User: Which surface of this G domain-containing protein from Suillineae does the nanobody cover?

Target: MSTRNIVLFGQTGAGKSSVINLMAGEEIAVTSSGAYTCTMHWKEHSIAFGGYNYNVFDTIGLEEPQLGINEYLEAIVNARNLIMKLNNEGGVDLLLFCVRAGRITATVQSNYRLFHEFLCEKKVPIVLVLTGLEREQNMEDWWGKNNGAFHKYKISVVDHACITSANNLEGRSQQFYKESRQLVRNLVREHIHDRSEGAWKGDEGWFRRFMRKLRELLLGNHTLKKKDINTILTKRCGMPQDAAISLAAQIRQELSQKLSV

Starting nanobody: EVQLQASGGGLVQAGGSLRLSCAASRSTSSFLFQGWYRQAPGKQRELVASIGSSGYINYPDSVKGRFAISRDNAENTVYLQMNSLKPEDTAVYYCNTIAAILEEFWGQGTQVTVSS

This is the structural model for those sequences.
Amino acid sequence: MSTRNIVLFGQTGAGKSSVINLMAGEEIAVTSSGAYTCTMHWKEHSIAFGGYNYNVFDTIGLEEPQLGINEYLEAIVNARNLIMKLNNEGGVDLLLFCVRAGRITATVQSNYRLFHEFLCEKKVPIVLVLTGLEREQNMEDWWGKNNGAFHKYKISVVDHACITSANNLEGRSQQFYKESRQLVRNLVREHIHDRSEGAWKGDEGWFRRFMRKLRELLLGNHTLKKKDINTILTKRCGMPQDAAISLAAQIRQELSQKLSV
Amino acid sequence: EVQLQASGGGLVQAGGSLRLSCAASRSTSSFLFQGWYRQAPGKQRELVASIGSSGYINYPDSVKGRFAISRDNAENTVYLQMNSLKPEDTAVYYCNTIAAILEEFWGQGTQVTVSS
Repeated sequence: MSTRNIVLFGQTGAGKSSVINLMAGEEIAVTSSGAYTCTMHWKEHSIAFGGYNYNVFDTIGLEEPQLGINEYLEAIVNARNLIMKLNNEGGVDLLLFCVRAGRITATVQSNYRLFHEFLCEKKVPIVLVLTGLEREQNMEDWWGKNNGAFHKYKISVVDHACITSANNLEGRSQQFYKESRQLVRNLVREHIHDRSEGAWKGDEGWFRRFMRKLRELLLGNHTLKKKDINTILTKRCGMPQDAAISLAAQIRQELSQKLSV
Repeated sequence: EVQLQASGGGLVQAGGSLRLSCAASRSTSSFLFQGWYRQAPGKQRELVASIGSSGYINYPDSVKGRFAISRDNAENTVYLQMNSLKPEDTAVYYCNTIAAILEEFWGQGTQVTVSS
């Protein structure tokens, strides 16, 4: 029985570890209040349900807006390395995008663009898992009221689930938690097993294409102002604003050194 | 433009050791990633060791405990110490570097052959 590979991403506080535990039906991922200062690595979790095995790769740190440039660049390299690893292990079957229910921000859009559009070249189905809805009377109502914001930010997903991952149970919250497990498991099953396309395998060319496009945007216009570079990096490439500013400065410094040699 | 020169391959009997070197044509202090990959005939290229700019090191399970990556920034060189070699380690070994401006460079490769 072949194992399916899921890449899970979202900001700290979006409930990624709790969603992993929800899918597993047991506590296998440690929830933490941790800062983003640790090394930018993924964590791998083996999960079984519905007669299938899944490896869930919890990405750490790429989503954080407060990273310095070196940490952000290392996180991008780690994401490249994960995709290359998965290319040898059956490819990427699904992107699970965890978003805490609330106002859609530029950071949410940047994470979407980085993972779906740039790293996976739009070729891996992506689903939303909207968390933090335990206080709603009907969790799905949030989507009906708020899905227009995703269209406004040009975030296109193939499906969604509105859930709670809170496991500190009183009455109705216990019911929501049980429903949430089934909703997430169905979401995964429908978009891995019920589709006709196989897993996506990125080649080494995908990362080179991303890097070439970024470099061409910066080097192809020597009069490009710093704020324009920042806008291009954030809007076109999905990069957090502080990292984009730092990267633009670093690239211009490298260009200056190349020309002086 | 960064040129990478891989060397140190050769024929060795099972259980033996080899040390691969990857010399860079310029300073490695600005590199985000330095890694060794291998490719056996008919197989896909796979990572066998890496070291990031922060010094973190990663190995796949197939070589963990047997291979060690190290870096000498004064010589702009990355090493791969391969111990307890097995016939399945037979492959062309390539070094790879990602520079700070997200530009990727590959060496030409060096053949490692492990006889039983």

Expert: It covers a mostly helical face, where the target's hydrophobic L73, V77, M84, M211 and L214 lie among charged residues such as E74, R80 and E254. Numbering runs sequentially along each chain, with no antibody scheme. All structures and changes in binding here are predictions, not measurements.

User: What does a mutant with F33->L and N96->F do?

Expert: The binder's F33, in CDR1, rests on target V77 and N81, while its N96, in CDR3, hydrogen bonds to R80. The predicted effect is strongly negative, and no reliable pose emerges. Phenylalanine cannot keep that hydrogen bond, but either mutation could be responsible.

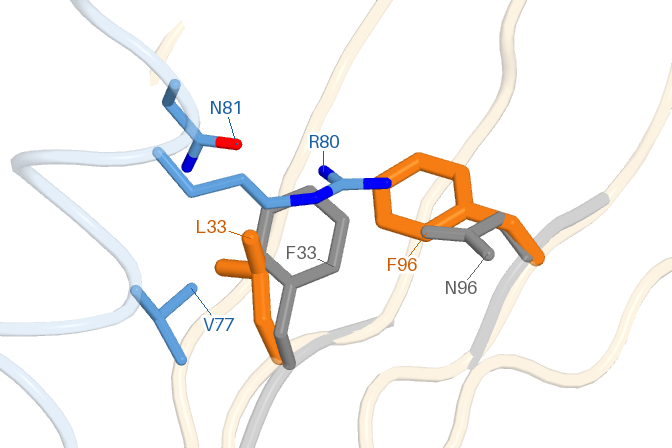
F33->L and N96->F on the earlier pose near V77, R80 and N81, with old side chains gray, new ones orange and target residues blue. Dashes in these pictures mark polar contacts in a single prediction; the text follows the consensus of the predictions, so the two can differ.

User: And F33->M with N96->Y, replacing the same contacts?

Expert: This mutant is also far inferior by the score, with no dependable pose. Both pairs put a ring in place of a small amide, which may crowd target R80. The starting design remains the template, the best design so far.

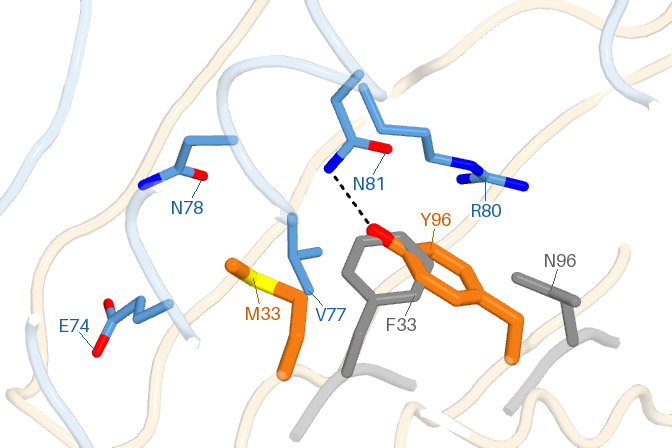
F33->M and N96->Y near target V77, R80 and N81.

User: How about I98->V and E104->L in CDR3?

Expert: I98 lies against target V77 and R80, and E104 forms salt bridges with R80 and R208. The pair is predicted to be severely deleterious. Its placement is uncertain, plausibly because leucine removes the charge facing those arginines, though valine also offers less packing surface.

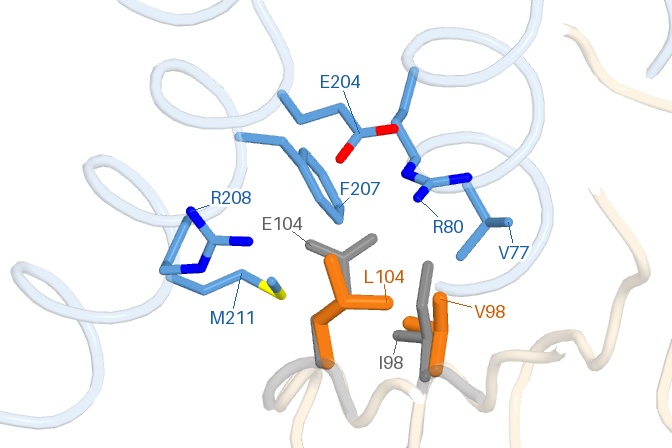
I98->V and E104->L on the earlier pose, near target V77, R80 and R208.

User: What about G52->F in CDR2?

Expert: G52 only grazes target E74. The mutant is superior by the score and becomes the template. The ring lies against E74 and V77, probably filling space that glycine leaves empty, although binder F33 loses touch with N81.

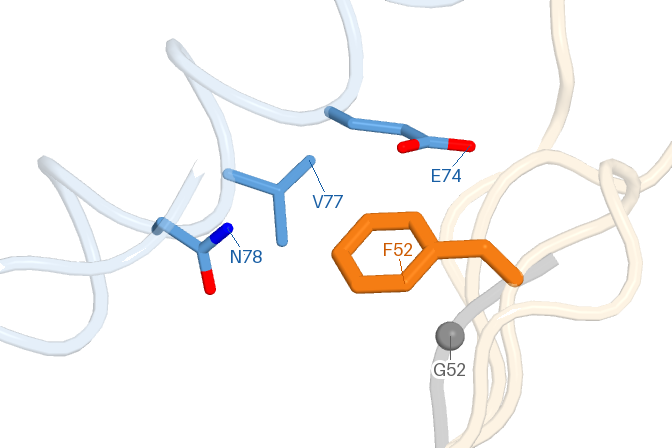
G52->F beside target E74, V77 and N78.

User: What if that template takes Y56->N and E103->W?

Expert: There, Y56 has no consistent partner, and E103 forms a salt bridge with target K258. The predicted effect is positive, so both are carried forward. N56 hydrogen bonds to E74, and W103 lies against R215 and L219. The pose shifts, adding target contacts at N88, N81 and H41 while binder L32 leaves V77. An amide suits a carboxylate, and a broad ring suits arginine and leucine, so either mutation could contribute.

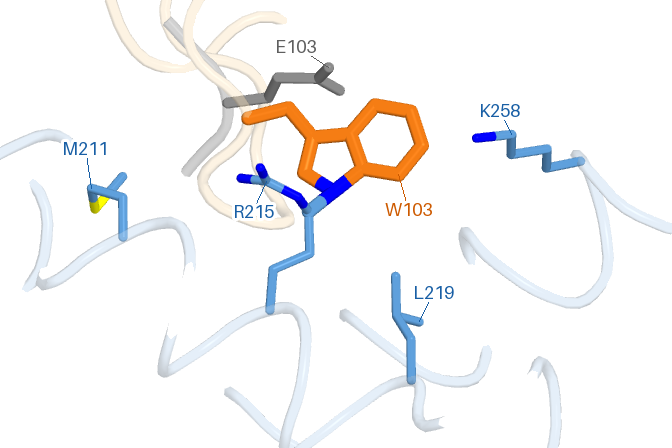
E103->W among target M211, R215, L219 and K258.

User: How do F52->Y and S54->N fare?

Expert: F52 now touches target E74, V77 and N78, and S54 hydrogen bonds to E74. The mutant is far inferior by the score. In a shifted pose, Y52 keeps E74 and V77, but N54 scarcely reaches E74 and binder N56 loses its bond to it. Losing that polar anchoring probably matters.

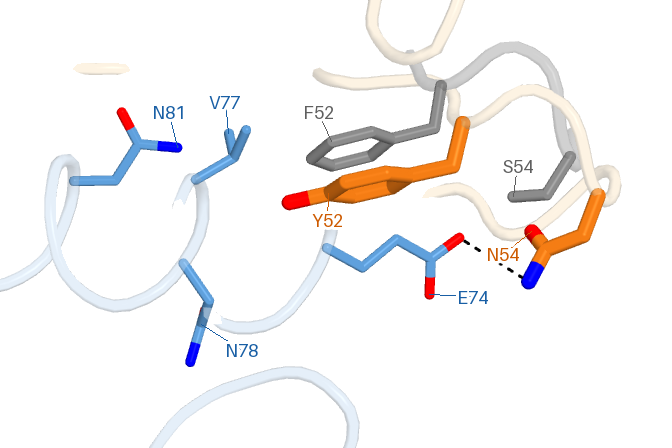
F52->Y and S54->N near target E74, V77 and N78.

User: And N58->Y with L102->I?

Expert: N58 sits against target H41, and L102 against M211 and L214. Together they are predicted to be neutral, and the template stays. Y58 keeps H41, while I102 only brushes M211 and L247. The contacts don't explain why that looser fit has no net cost.

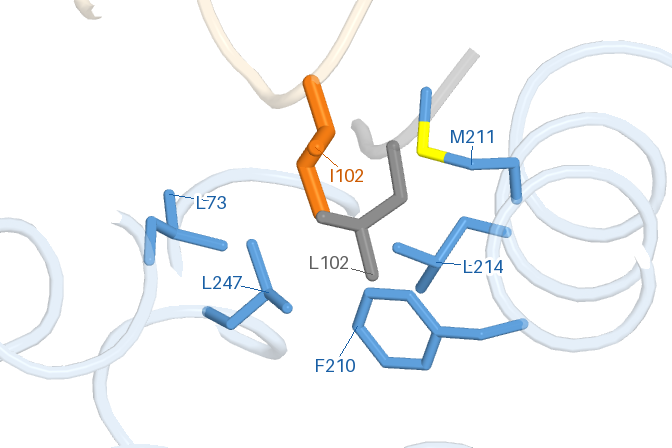
L102->I near target M211, L214 and L247.

User: What happens with F52->R and W103->S?

Expert: These replace the ring on target E74, V77 and N78 and the ring on R215 and L219. The predicted effect is strongly negative, with no trustworthy pose. Arginine might seem to suit E74, but giving up both aromatic surfaces likely costs too much packing.

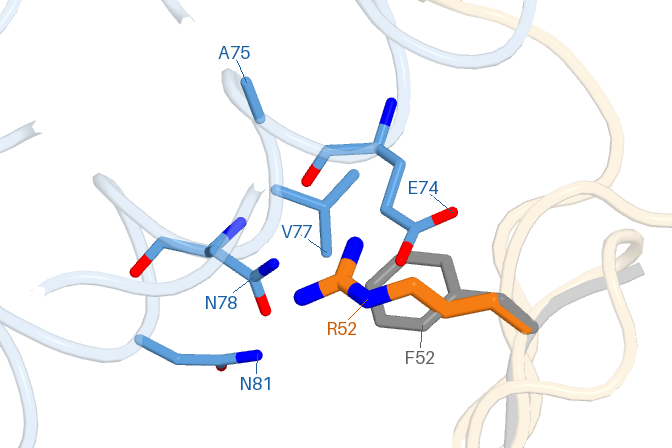
F52->R on the earlier pose, near target E74, V77 and N78.

User: What about N96->F with L102->F?

Expert: In this template N96 hardly touches target R80, and L102 meets M211 and L214. The mutant is inferior by the score. F96 rests on R80, and F102 reaches L73, I76, V77 and M211. However, the pose shifts: framework Y37 loses N81 and M84, and Q44 loses its backbone hydrogen bond to N88. The added bulk may lever the framework away.

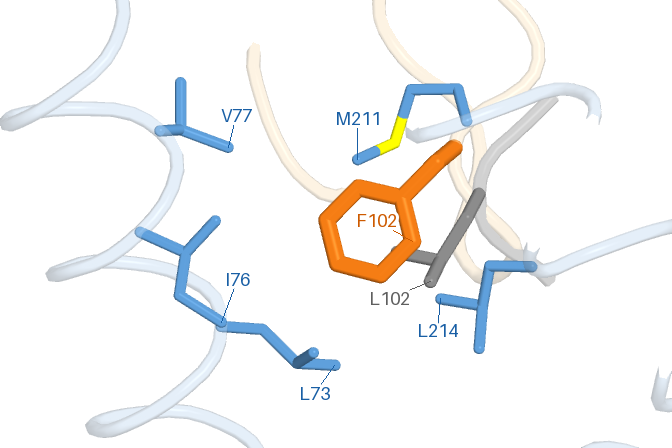
L102->F among target L73, I76, V77 and M211.

User: What does F52->Y do alone?

Expert: It adds a hydroxyl to the ring touching target E74, V77 and N78, and is predicted to be deleterious. Y52 keeps E74 and V77 and hydrogen bonds to N78, but the pose moves. Accommodating the hydroxyl may cost more than the new bond returns.

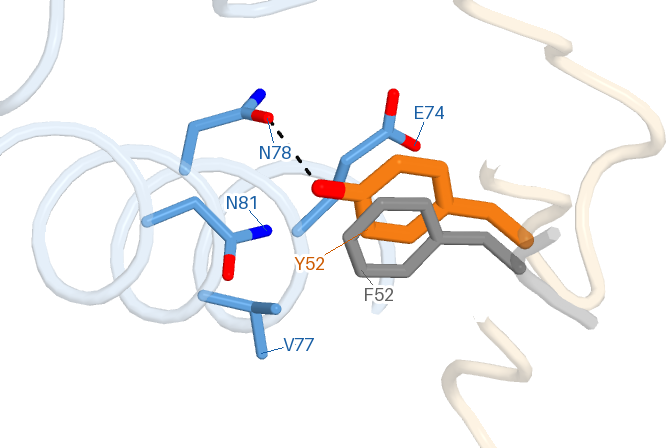
F52->Y beside target E74, V77, N78 and N81.

User: How about I98->A and A100->R?

Expert: I98 contacts target V77 and F207, and A100 just brushes L247. The predicted effect is sharply negative, and the binder cannot be placed reliably. Alanine may leave a hydrophobic gap, or arginine may be too long to fit.

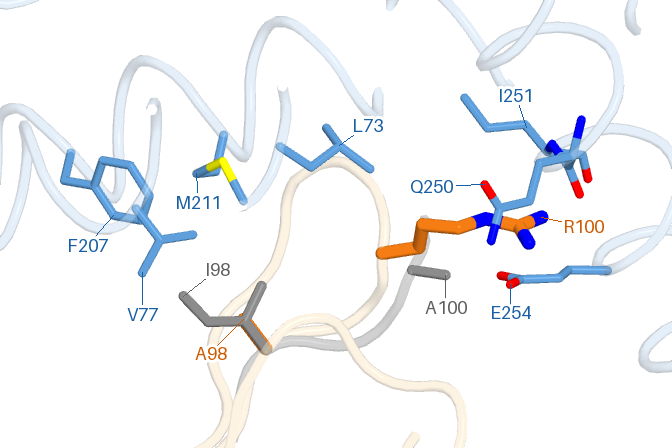
I98->A and A100->R on the earlier pose, near target V77, F207, Q250 and E254.

User: And F33->I with I101->V?

Expert: F33 touches target V77, while I101 has no lasting contact. This mutant is far inferior by the score. I33 keeps V77 and V101 meets E254, but the pose shifts and binder F52 comes off V77 and N78. That loss may outweigh a new hydrogen bond from binder N58 to N78.

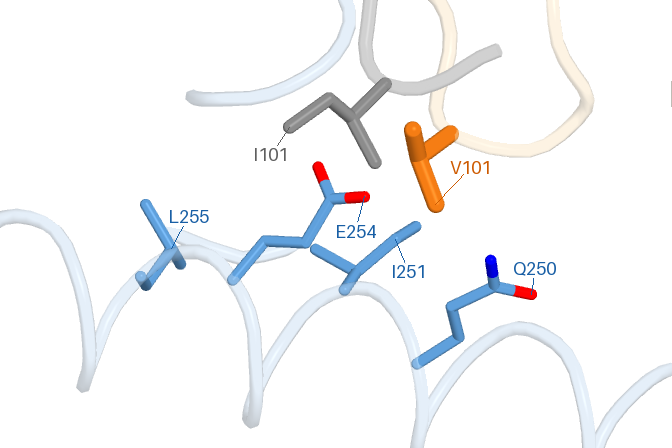
I101->V near target Q250, I251 and E254.

User: What do F52->D and N56->G do?

Expert: F52 covers target E74, V77 and N78, and N56 hydrogen bonds to E74. The pair is predicted to be highly deleterious, leaving no credible pose. Aspartate probably repels E74, and glycine has no side chain to bond with it.

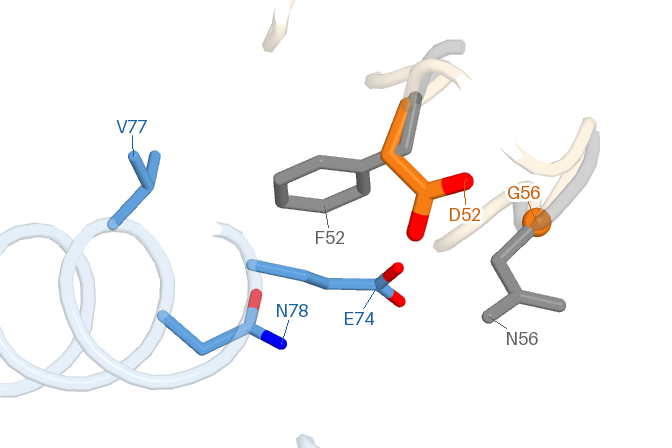
F52->D and N56->G on the earlier pose, near target E74, V77 and N78.

User: What about F52->Y with L102->Y?

Expert: F52 has those same partners, and L102 lies on target M211 and L214. The predicted effect is strongly negative. The pose shifts, and Y52 touches H41, E74 and V77 while bonding to N78. Y102 keeps only M211, and binder Q44 loses its bond to N88. The drop exceeds that of F52->Y alone, suggesting that tyrosine fits the hydrophobic patch at M211 poorly.

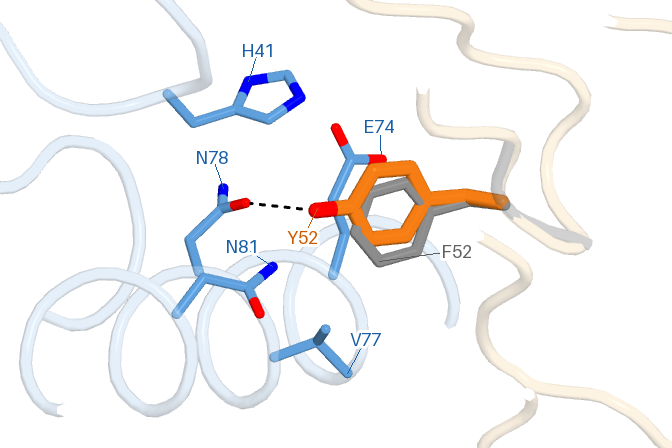
F52->Y near target H41, E74, V77 and N78, with the old binder laid onto the new pose.

User: How does L32->M fare in CDR1?

Expert: L32 rests on target L73. The mutation is predicted to be neutral and is not kept. M32 touches both L73 and V77, and framework R45 gains a backbone hydrogen bond to N88. Either hydrophobic side chain seems to serve here.

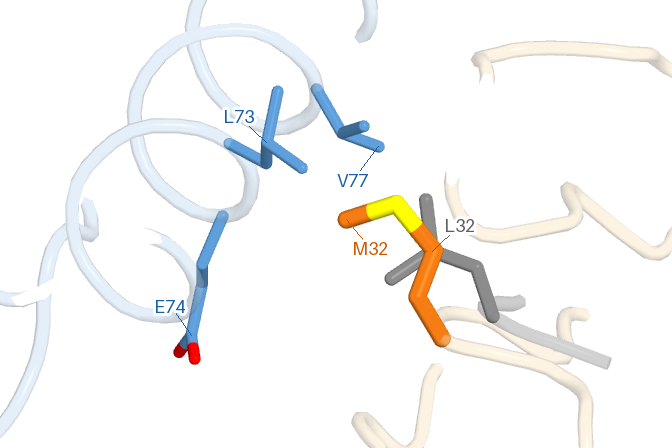
L32->M beside target L73, E74 and V77.

User: And F33->S with A100->T?

Expert: F33 lies on target V77, and A100 makes only glancing contact with L247. The mutant is superior by the score and becomes the template. S33 has no steady partner, while T100 sits against Q250 and E254 and hydrogen bonds to E254. In the shifted pose, binder N58 leaves H41 for T39 and M40 and bonds to N78. Threonine may anchor CDR3, and serine may give the binder room to settle, but their contributions cannot be separated.

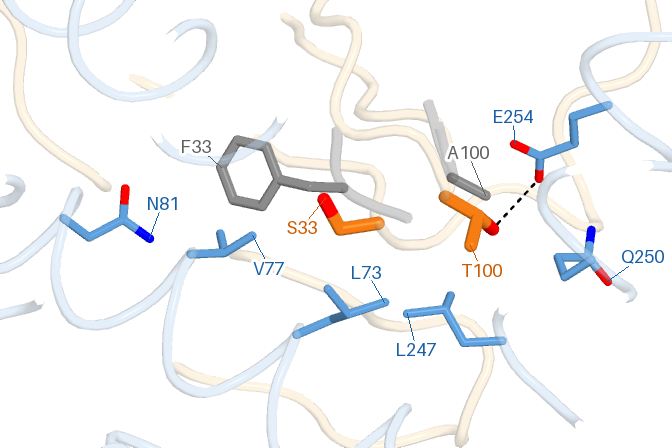
F33->S and A100->T near target V77, N81, Q250 and E254.

User: Which design is best overall?

Expert: That one, carrying F33->S, G52->F, Y56->N, A100->T and E103->W. It is far superior to the start by the score, and its interface is predicted with confidence.

Final nanobody: EVQLQASGGGLVQAGGSLRLSCAASRSTSSFLSQGWYRQAPGKQRELVASIFSSGNINYPDSVKGRFAISRDNAENTVYLQMNSLKPEDTAVYYCNTIATILWEFWGQGTQVTVSS

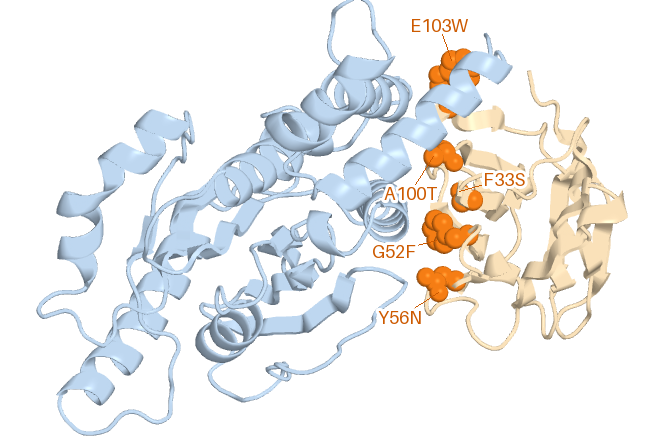
The final complex, with the target pale blue, the binder pale orange and side chains that differ from the start as orange spheres.

User: So what does this target want from a binder?

Expert: The predictions favor hydrophobic packing bordered by well-matched polar groups. The clearest case is phenylalanine at binder position 52, over target E74, V77 and N78. The best design also sets I98 on V77, L102 on L73, M211 and L214, and W103 on R215.

Around these, the predictions favor small hydrogen bond donors: S54 and N56 for target E74, T100 for E254, and N58 for T39 and N78. The acidic E104 pairs with R80, and framework Y37 and Q44 bond to R80, N81 and N88. Position 33 can be small, and position 32 accepts leucine or methionine.

They disfavor tyrosine at 52 even when it adds a hydrogen bond. Charge at 52, rings at 96 or 102, a smaller residue at 98 and loss of the acid at 104 also look best avoided, though that evidence comes only from paired mutations.